The starting design was a 116-residue nanobody docked against a DUF4286 domain-containing protein from Sporocytophaga, mainly along one helix. Every structure and effect on binding described here came from computation rather than experiment.

Target: MIIYNLTLVSLPEIQTKVLSEIKSNYIPALQKNKHGLNHKVMKVLSGEGNESTFALQVSFESQDNYISFIDTYEYILIEEIQKKFPNQVMPFATLLEEL

Starting nanobody: EVQLVESGGGLVQAGGSLGLSCSASGLSVSSSSTGWYRQAPGKQREFVARIFTDGSTNYADTVKGRFTISRDNAKNTVYLQMNSLKPEDTAVYYCSSFDYLFRLYWGQGTLVTVSS

Backbone model:
């Protein structure tokens, strides 16, 4: 299982709005456009006390499904986040393999 | 060291054709997913086409039916045949490749100019 893990770092005062966008907009749009098998949002508990961090995880069955997501949709997702939260949310992606 | 080197860019009239090549070294195109992106002045880089390791392909809607991606494993090269070119196809074309470890590589780009 391949997991696209999108870390979203923001100031604590906007964390409720960021979470609301993840649940109400980003995850439903991923589902509607059929990107990924599973979609999870988690709060990162360890870290800087003056930051709020969420992890949006999207699982893929294959490398090809992940690459298609990168080619056709990932940039739209990042653009939507940056438009909604200009200079307020730092997105940072990592790719994980479930062992 | 992985290198991707694009070639074949140039000036072409609208309605014309142009073939691009992406020569790879330090990775094998037979075991990677190699494709093309383009960036027009003042615009974001956009996906054009990709050929996957199994030979299947994906195209952006804006180029479907006009562009063809292909691969020559013996030459370690991926090709983009561009037909029925339009002025809006004017861009720097970048080769991109995912290796078997999901690492993403880019070439330096080749300029395609389509004049009316």
């Amino acid at each position: 299982m391949i997991i696209y893990n999108l870390t979203l770092v923001s100031l604590p005062e906007i964390q409720t709005k960021v979470l609301s966008e993840i649940k109400s907009n980003y995850i439903p749009a991923l589902q509607k456009n059929k990107h990924g098998l599973n979609h999870k949002v988690m709060k990162v508990l360890s870290g800087e006390g003056n930051e709020s961090t969420f992890a949006l995880q999207v699982s893929f069955e294959s490398q090809d499904n992940y690459i298609s997501f990168i080619d056709t949709y990932e940039y739209i997702l990042i653009e939507e986040i940056q438009k909604k939260f200009p200079n307020q949310v730092m997105p940072f992606a990592t790719l994980l393999e479930e062992l | 060291e992985v290198q991707l080197v694009e070639s074949g860019g140039g000036l072409v009239q609208a309605g014309g054709s142009l073939g691009l090549s992406c020569s790879a070294s330090g990775l094998s195109v037979s075991s990677s997913s190699t494709g093309w992106y383009r960036q027009a002045p003042g615009k974001q880089r956009e996906f054009v086409a990709r050929i996957f390791t199994d030979g299947s392909t994906n195209y952006a809607d804006t180029v479907k039916g006009r562009f063809t991606i292909s691969r020559d494993n013996a030459k370690n090269t991926v090709y983009l045949q561009m037909n029925s070119l339009k002025p809006e196809d004017t861009a720097v074309y970048y080769c991109s490749s995912f290796d078997y470890l999901f690492r993403l590589y880019w070439g330096q780009g080749t300029l395609v100019t389509v004049s009316s």

Numbering is sequential along each chain, not an antibody scheme. The nanobody's CDR3 covered a patch formed by target Ile2, Gln63, Tyr66 and Leu95, while CDR2 lay along target Asp64, Ile67 and Asp71. From the framework, Tyr37 hydrogen-bonded to target Asp71, Gln44 did so to target Glu79, and Phe47 rested on target Asp71 and Thr72. This design was the first baseline.

## Candidate 1

The mutations were p.Asp54Asn in CDR2 and p.Phe102Arg in CDR3. Asp54 sat near the like-charged target Asp64, and Phe102 packed against target Ile2, Gln63, Tyr66 and Leu95. The candidate was predicted to bind far worse, with no reliable docking. A charge on that largely nonpolar patch may have outweighed any relief of repulsion.

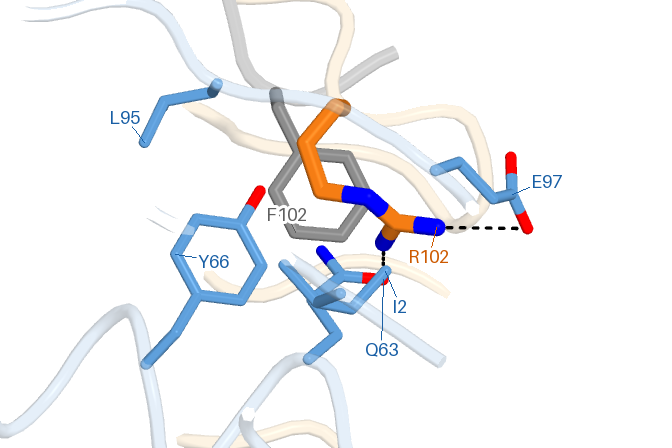
Position 102 is shown for p.Phe102Arg, with the old side chain gray, the new one orange, and target Ile2, Gln63, Tyr66 and Leu95 blue. These views use one predicted model apiece and draw its polar contacts as dashes; the text follows the consensus of the predictions, so the two can differ.

## Candidate 2

This combined p.Phe52Leu, p.Asp54Pro and p.Asp99Ser. In CDR2, Phe52 covered target Asp64 and Ile67, with Asp54 near Asp64; in CDR3, Asp99's backbone hydrogen-bonded to target Gln63. Affinity was expected to fall sharply, and no dependable complex emerged. Losing the ring or constraining the loop with proline could each have contributed.

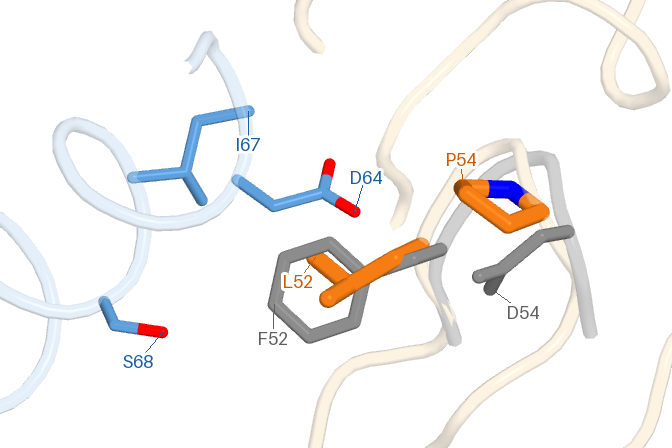
Mutations p.Phe52Leu and p.Asp54Pro are overlaid on the baseline pose beside target Asp64 and Ile67.

## Candidate 3

Here p.Asp99Asn changed the residue bonded to target Gln63, and p.Phe102Met replaced the ring on the Tyr66 patch. The pair was predicted to bind worse. Asn99 only grazed Gln63, and Met102 kept target Ile2, Gln63 and Leu95 but missed Tyr66. New hydrogen bonds to target Asp64 apparently did not make up for this and for packing lost at target Ile70, Asp71 and Thr72.

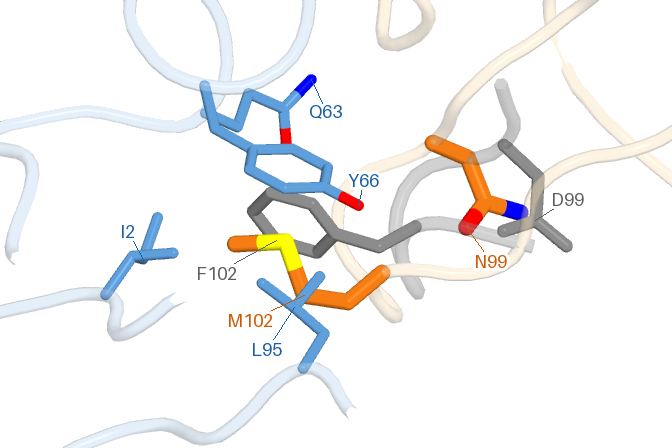
Mutations p.Phe102Met and p.Asp99Asn appear with target Ile2, Gln63, Tyr66 and Leu95.

## Candidate 4

Next came p.Ser33Asn, p.Phe98Asn and p.Phe102Tyr. CDR1's Ser33 brushed target Asp64 and Ile67, CDR3's Phe98 leaned on target Ile67 and Ile70, and Phe102 covered the Tyr66 patch. The set was expected to reduce affinity greatly, and its placement was uncertain. A small polar amide facing two isoleucines was one plausible cause.

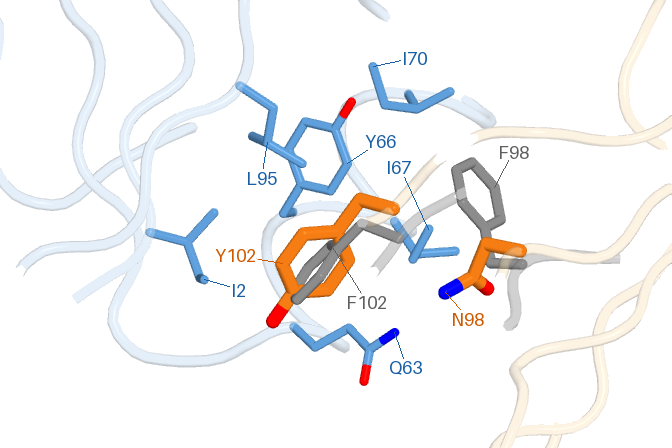
Mutations p.Phe102Tyr and p.Phe98Asn are drawn with target Tyr66, Ile67 and Ile70.

## Candidate 5

A single mutation, p.Phe52Ile, replaced the ring over target Asp64 and Ile67. Much worse binding was predicted, without a credible pose. Since isoleucine is also hydrophobic, the position probably needed phenylalanine's reach or flat shape.

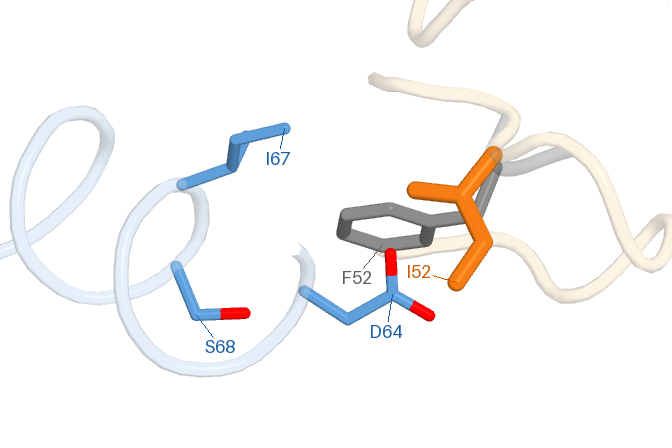
Mutation p.Phe52Ile is overlaid on the baseline pose near target Asp64, Ile67 and Ser68.

## Candidate 6

In CDR3, p.Tyr100Glu changed a residue that skimmed target Gln63, and p.Phe102Tyr added a hydroxyl to the ring on the Tyr66 patch. This candidate was predicted to bind better and became the baseline. Glu100 remained peripheral, while Tyr102 kept the packing and hydrogen-bonded to the backbone of target Gln63. That bond offered a likely explanation, although the mutations were not separated.

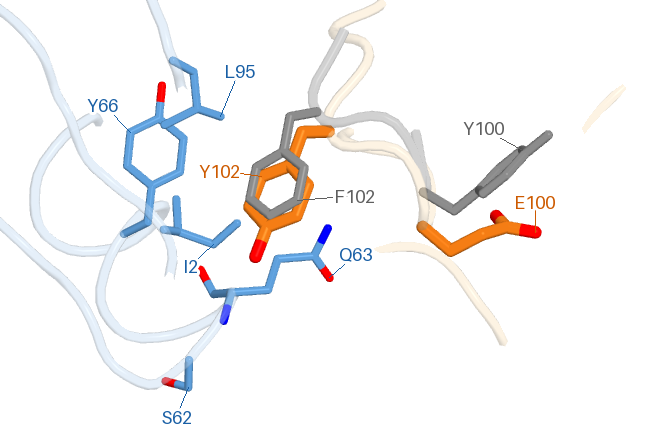
Mutations p.Phe102Tyr and p.Tyr100Glu are shown with target Ser62, Gln63 and Tyr66.

## Candidate 7

This one carried p.Arg50Ser, p.Phe52Tyr and p.Tyr102Arg. CDR2's Arg50 packed on target Ile67 and formed a salt bridge with target Asp71, Phe52 also met Ile67, and Tyr102 held the Tyr66 patch. A large drop in affinity was expected, and docking was unreliable. Serine could not supply the salt bridge, but the other mutations may have mattered as much.

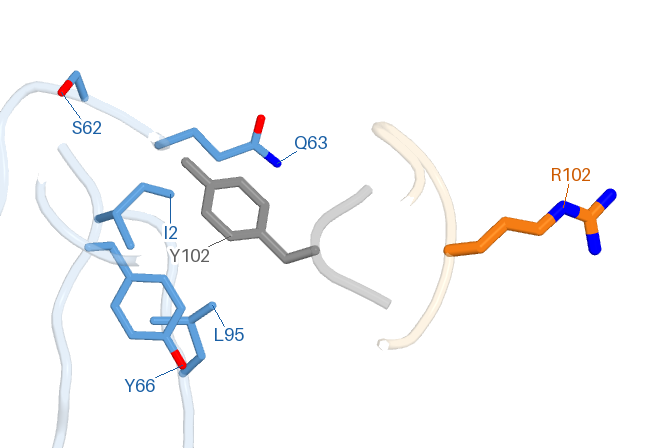
Mutation p.Tyr102Arg is overlaid on the baseline pose among target Ile2, Gln63, Tyr66 and Leu95.

## Candidate 8

Mutations p.Arg50Leu, p.Phe52Asp and p.Asp99Ile altered the partners of target Asp71, Asp64 and Gln63, respectively. The result was predicted to bind far worse and had no convincing pose. Removing a positive charge and adding a negative one probably suited this acidic helix poorly.

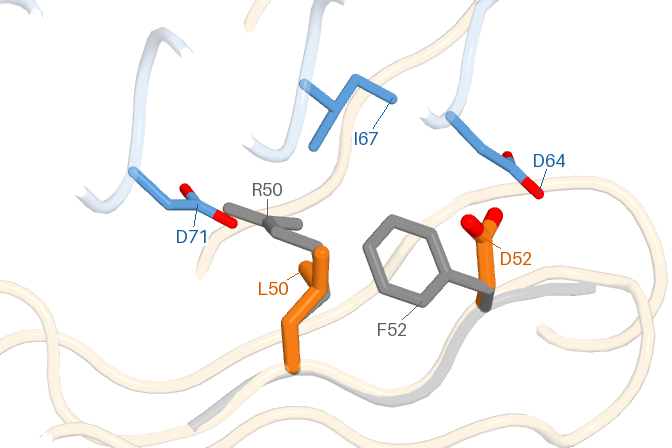
Mutations p.Arg50Leu and p.Phe52Asp are overlaid on the baseline pose opposite target Asp64, Ile67 and Asp71.

## Candidate 9

CDR3 received p.Phe98Leu, p.Glu100Gly and p.Tyr102Phe. In the baseline, Phe98 touched target Ile67, Glu100 grazed target Gln63, and Tyr102 bonded to Gln63's backbone. Predicted affinity was about unchanged, so the baseline stayed. Leu98 packed on target Gln63, Tyr66 and Ile67 and made a backbone hydrogen bond to Gln63, while Phe102 kept its packing but lacked the hydroxyl's bond. Gains and losses may have cancelled.

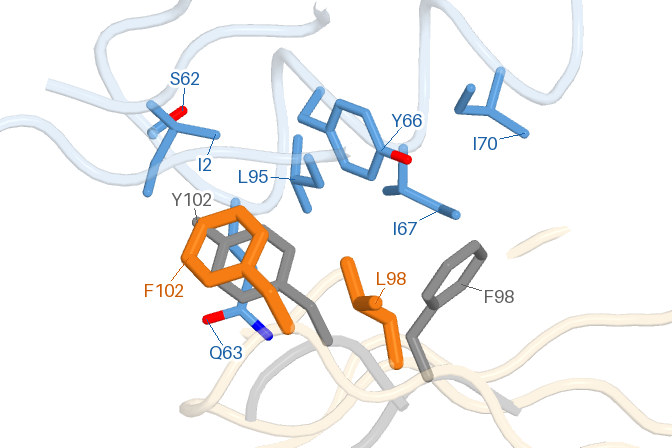
Mutations p.Tyr102Phe and p.Phe98Leu appear with target Gln63, Tyr66 and Ile67.

## Candidate 10

Each CDR changed, through p.Ser33Pro, p.Thr53Asn and p.Phe98Tyr. Ser33 scarcely reached target Ile67, Thr53 had no consistent partner, and Phe98 packed on Ile67. The trio was expected to enhance affinity and became the baseline. Pro33 now packed on Ile67, as did Tyr98, while Asn53 still lacked a stable contact. Binder Asn58 gained a hydrogen bond to target Ser68, and Arg50 lost packing on target Asp71 but kept the salt bridge. Proline's nonpolar ring may have helped, though it was not tested alone.

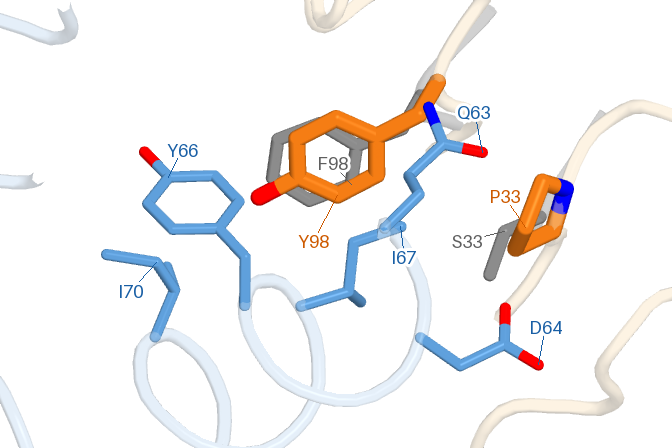
Mutations p.Phe98Tyr and p.Ser33Pro are shown around target Gln63, Asp64 and Ile67.

## Candidate 11

On its own, p.Tyr102Gln replaced the ring that covered the target's Tyr66 patch and bonded to Gln63's backbone. It was predicted to bind worse. Gln102 still reached target Ile2, Gln63 and Leu95 but lost both Tyr66 and the hydrogen bond. As with methionine, a flexible chain seemed an incomplete substitute for an aromatic ring.

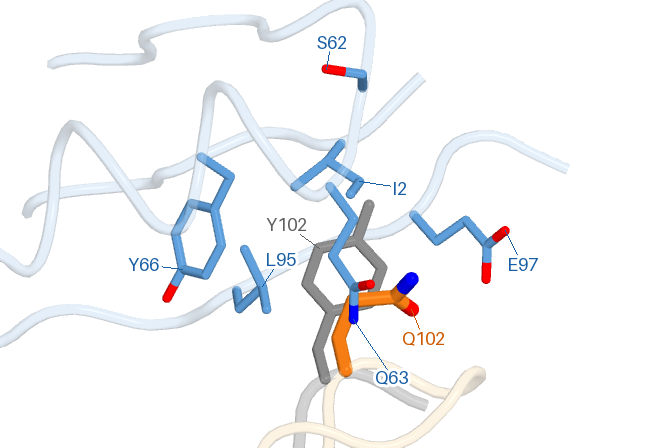
Mutation p.Tyr102Gln is drawn with target Ile2, Gln63, Tyr66 and Leu95.

## Candidate 12

Mutations p.Pro33Lys and p.Phe52Leu replaced two residues resting on target Ile67, and p.Tyr102Val replaced the ring against target Tyr66. They were expected to reduce affinity severely, and no trustworthy pose was found. Shrinking both aromatic residues likely removed too much packing.

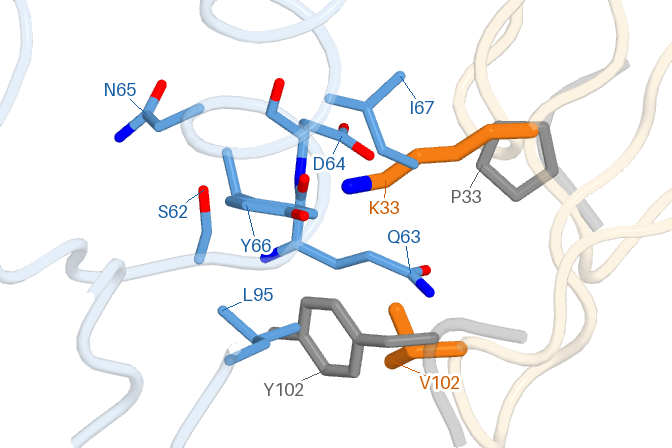
Mutations p.Tyr102Val and p.Pro33Lys are overlaid on the baseline pose near target Gln63, Tyr66 and Ile67.

## Candidate 13

This grouped p.Arg50His, p.Phe52Leu and p.Glu100Leu. Arg50 paired with target Asp71, Phe52 covered target Asp64 and Ile67, and Glu100 hardly met target Gln63. Far worse binding was predicted, with the docking unresolved. Histidine, shorter and mostly neutral, probably could not sustain the salt bridge, and the Phe52 ring was gone too.

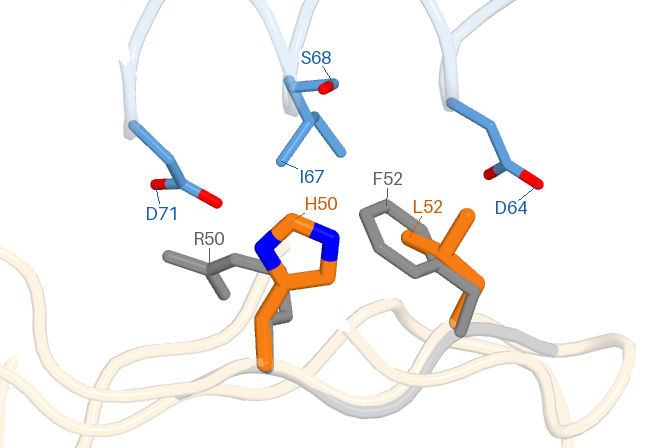
Mutations p.Arg50His and p.Phe52Leu are overlaid on the baseline pose beside target Asp64, Ile67 and Asp71.

## Candidate 14

Here p.Asn58Val changed CDR2's hydrogen-bond partner for target Ser68, and p.Tyr98Asp replaced a ring on target Ile67. Expected affinity fell steeply, and no reliable complex formed. A carboxylate against isoleucine would be costly, although the lost hydrogen bond could also have contributed.

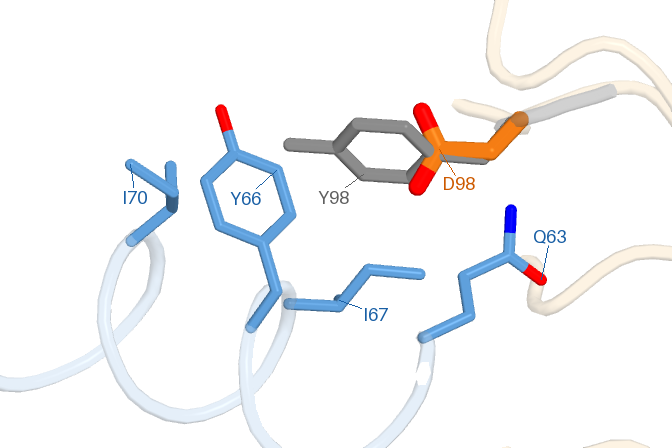
Mutation p.Tyr98Asp is overlaid on the baseline pose near target Tyr66, Ile67 and Ile70.

## Candidate 15

Mutations p.Phe52Leu and p.Tyr102Arg replaced the rings on target Ile67 and Tyr66, respectively. This candidate was predicted to bind much worse and could not be placed with confidence. Both had appeared only in similarly poor combinations, so their shares remained unclear.

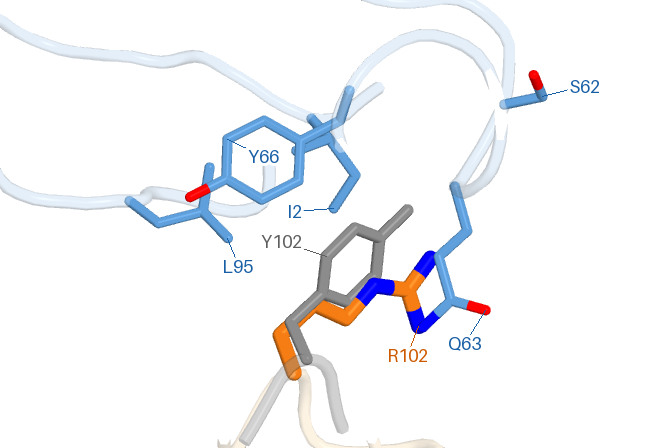
Mutation p.Tyr102Arg is overlaid on the baseline pose with target Ile2, Gln63, Tyr66 and Leu95.

## Candidate 16

The lone mutation p.Tyr98Leu replaced a ring packed on target Ile67. It was expected to enhance affinity and became the baseline. Leu98 contacted target Gln63, Tyr66 and Ile67, and its backbone hydrogen-bonded to Gln63. Binder Ser31 and Pro33 also engaged Gln63, and Arg50 regained packing on target Asp71, while contacts with target Ser68 (from Asn58) and Thr72 (from Phe47) were lost. The smaller side chain probably let the loops settle closer around Gln63.

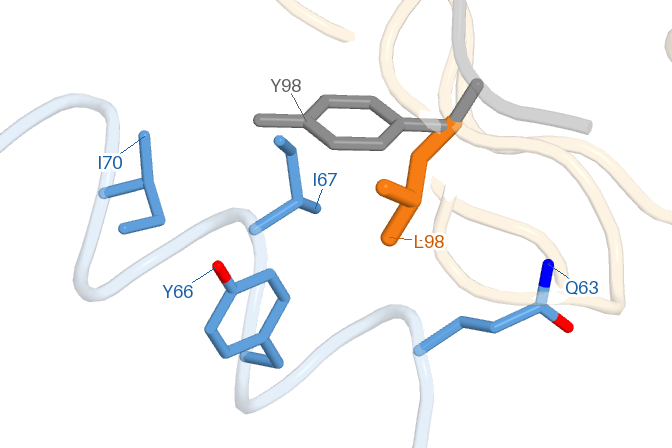
Mutation p.Tyr98Leu is shown with target Gln63, Tyr66, Ile67 and Ile70.

## The resulting design

Candidate 16 was the best overall, carrying p.Ser33Pro, p.Thr53Asn, p.Phe98Leu, p.Tyr100Glu and p.Phe102Tyr. It was predicted to bind far better than the start, with a confidently modelled interface. In that model, Asn53 hydrogen-bonded to target Gln63 and Asp64, and Tyr102 reached the backbone of target Ser62 as well as Gln63.

Final nanobody: EVQLVESGGGLVQAGGSLGLSCSASGLSVSSSPTGWYRQAPGKQREFVARIFNDGSTNYADTVKGRFTISRDNAKNTVYLQMNSLKPEDTAVYYCSSLDELYRLYWGQGTLVTVSS

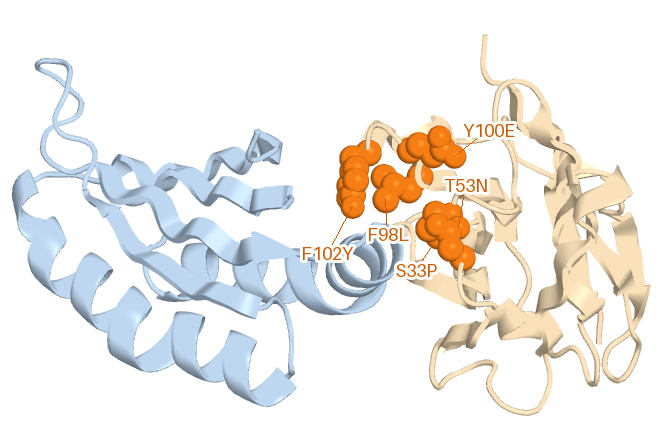
The final complex shows the target in pale blue, the nanobody in pale orange, and side chains differing from the start as orange spheres.

## What this target favored

The predictions favored an aromatic ring at binder position 102 against target Ile2, Tyr66 and Leu95, with tyrosine adding hydrogen bonds to the target backbone. They favored nonpolar cover for target Ile67 from Phe52, Leu98 and possibly Pro33, and hydrogen bonds around target Gln63. Target Asp71 was served by Arg50's salt bridge and Tyr37's hydrogen bond.

They disfavored every candidate that replaced Phe52, changed Arg50, put asparagine or aspartate at 98, or removed the ring at 102. Of those mutations, only p.Phe52Ile and p.Tyr102Gln were tested alone, making them the clearest substitutions to avoid.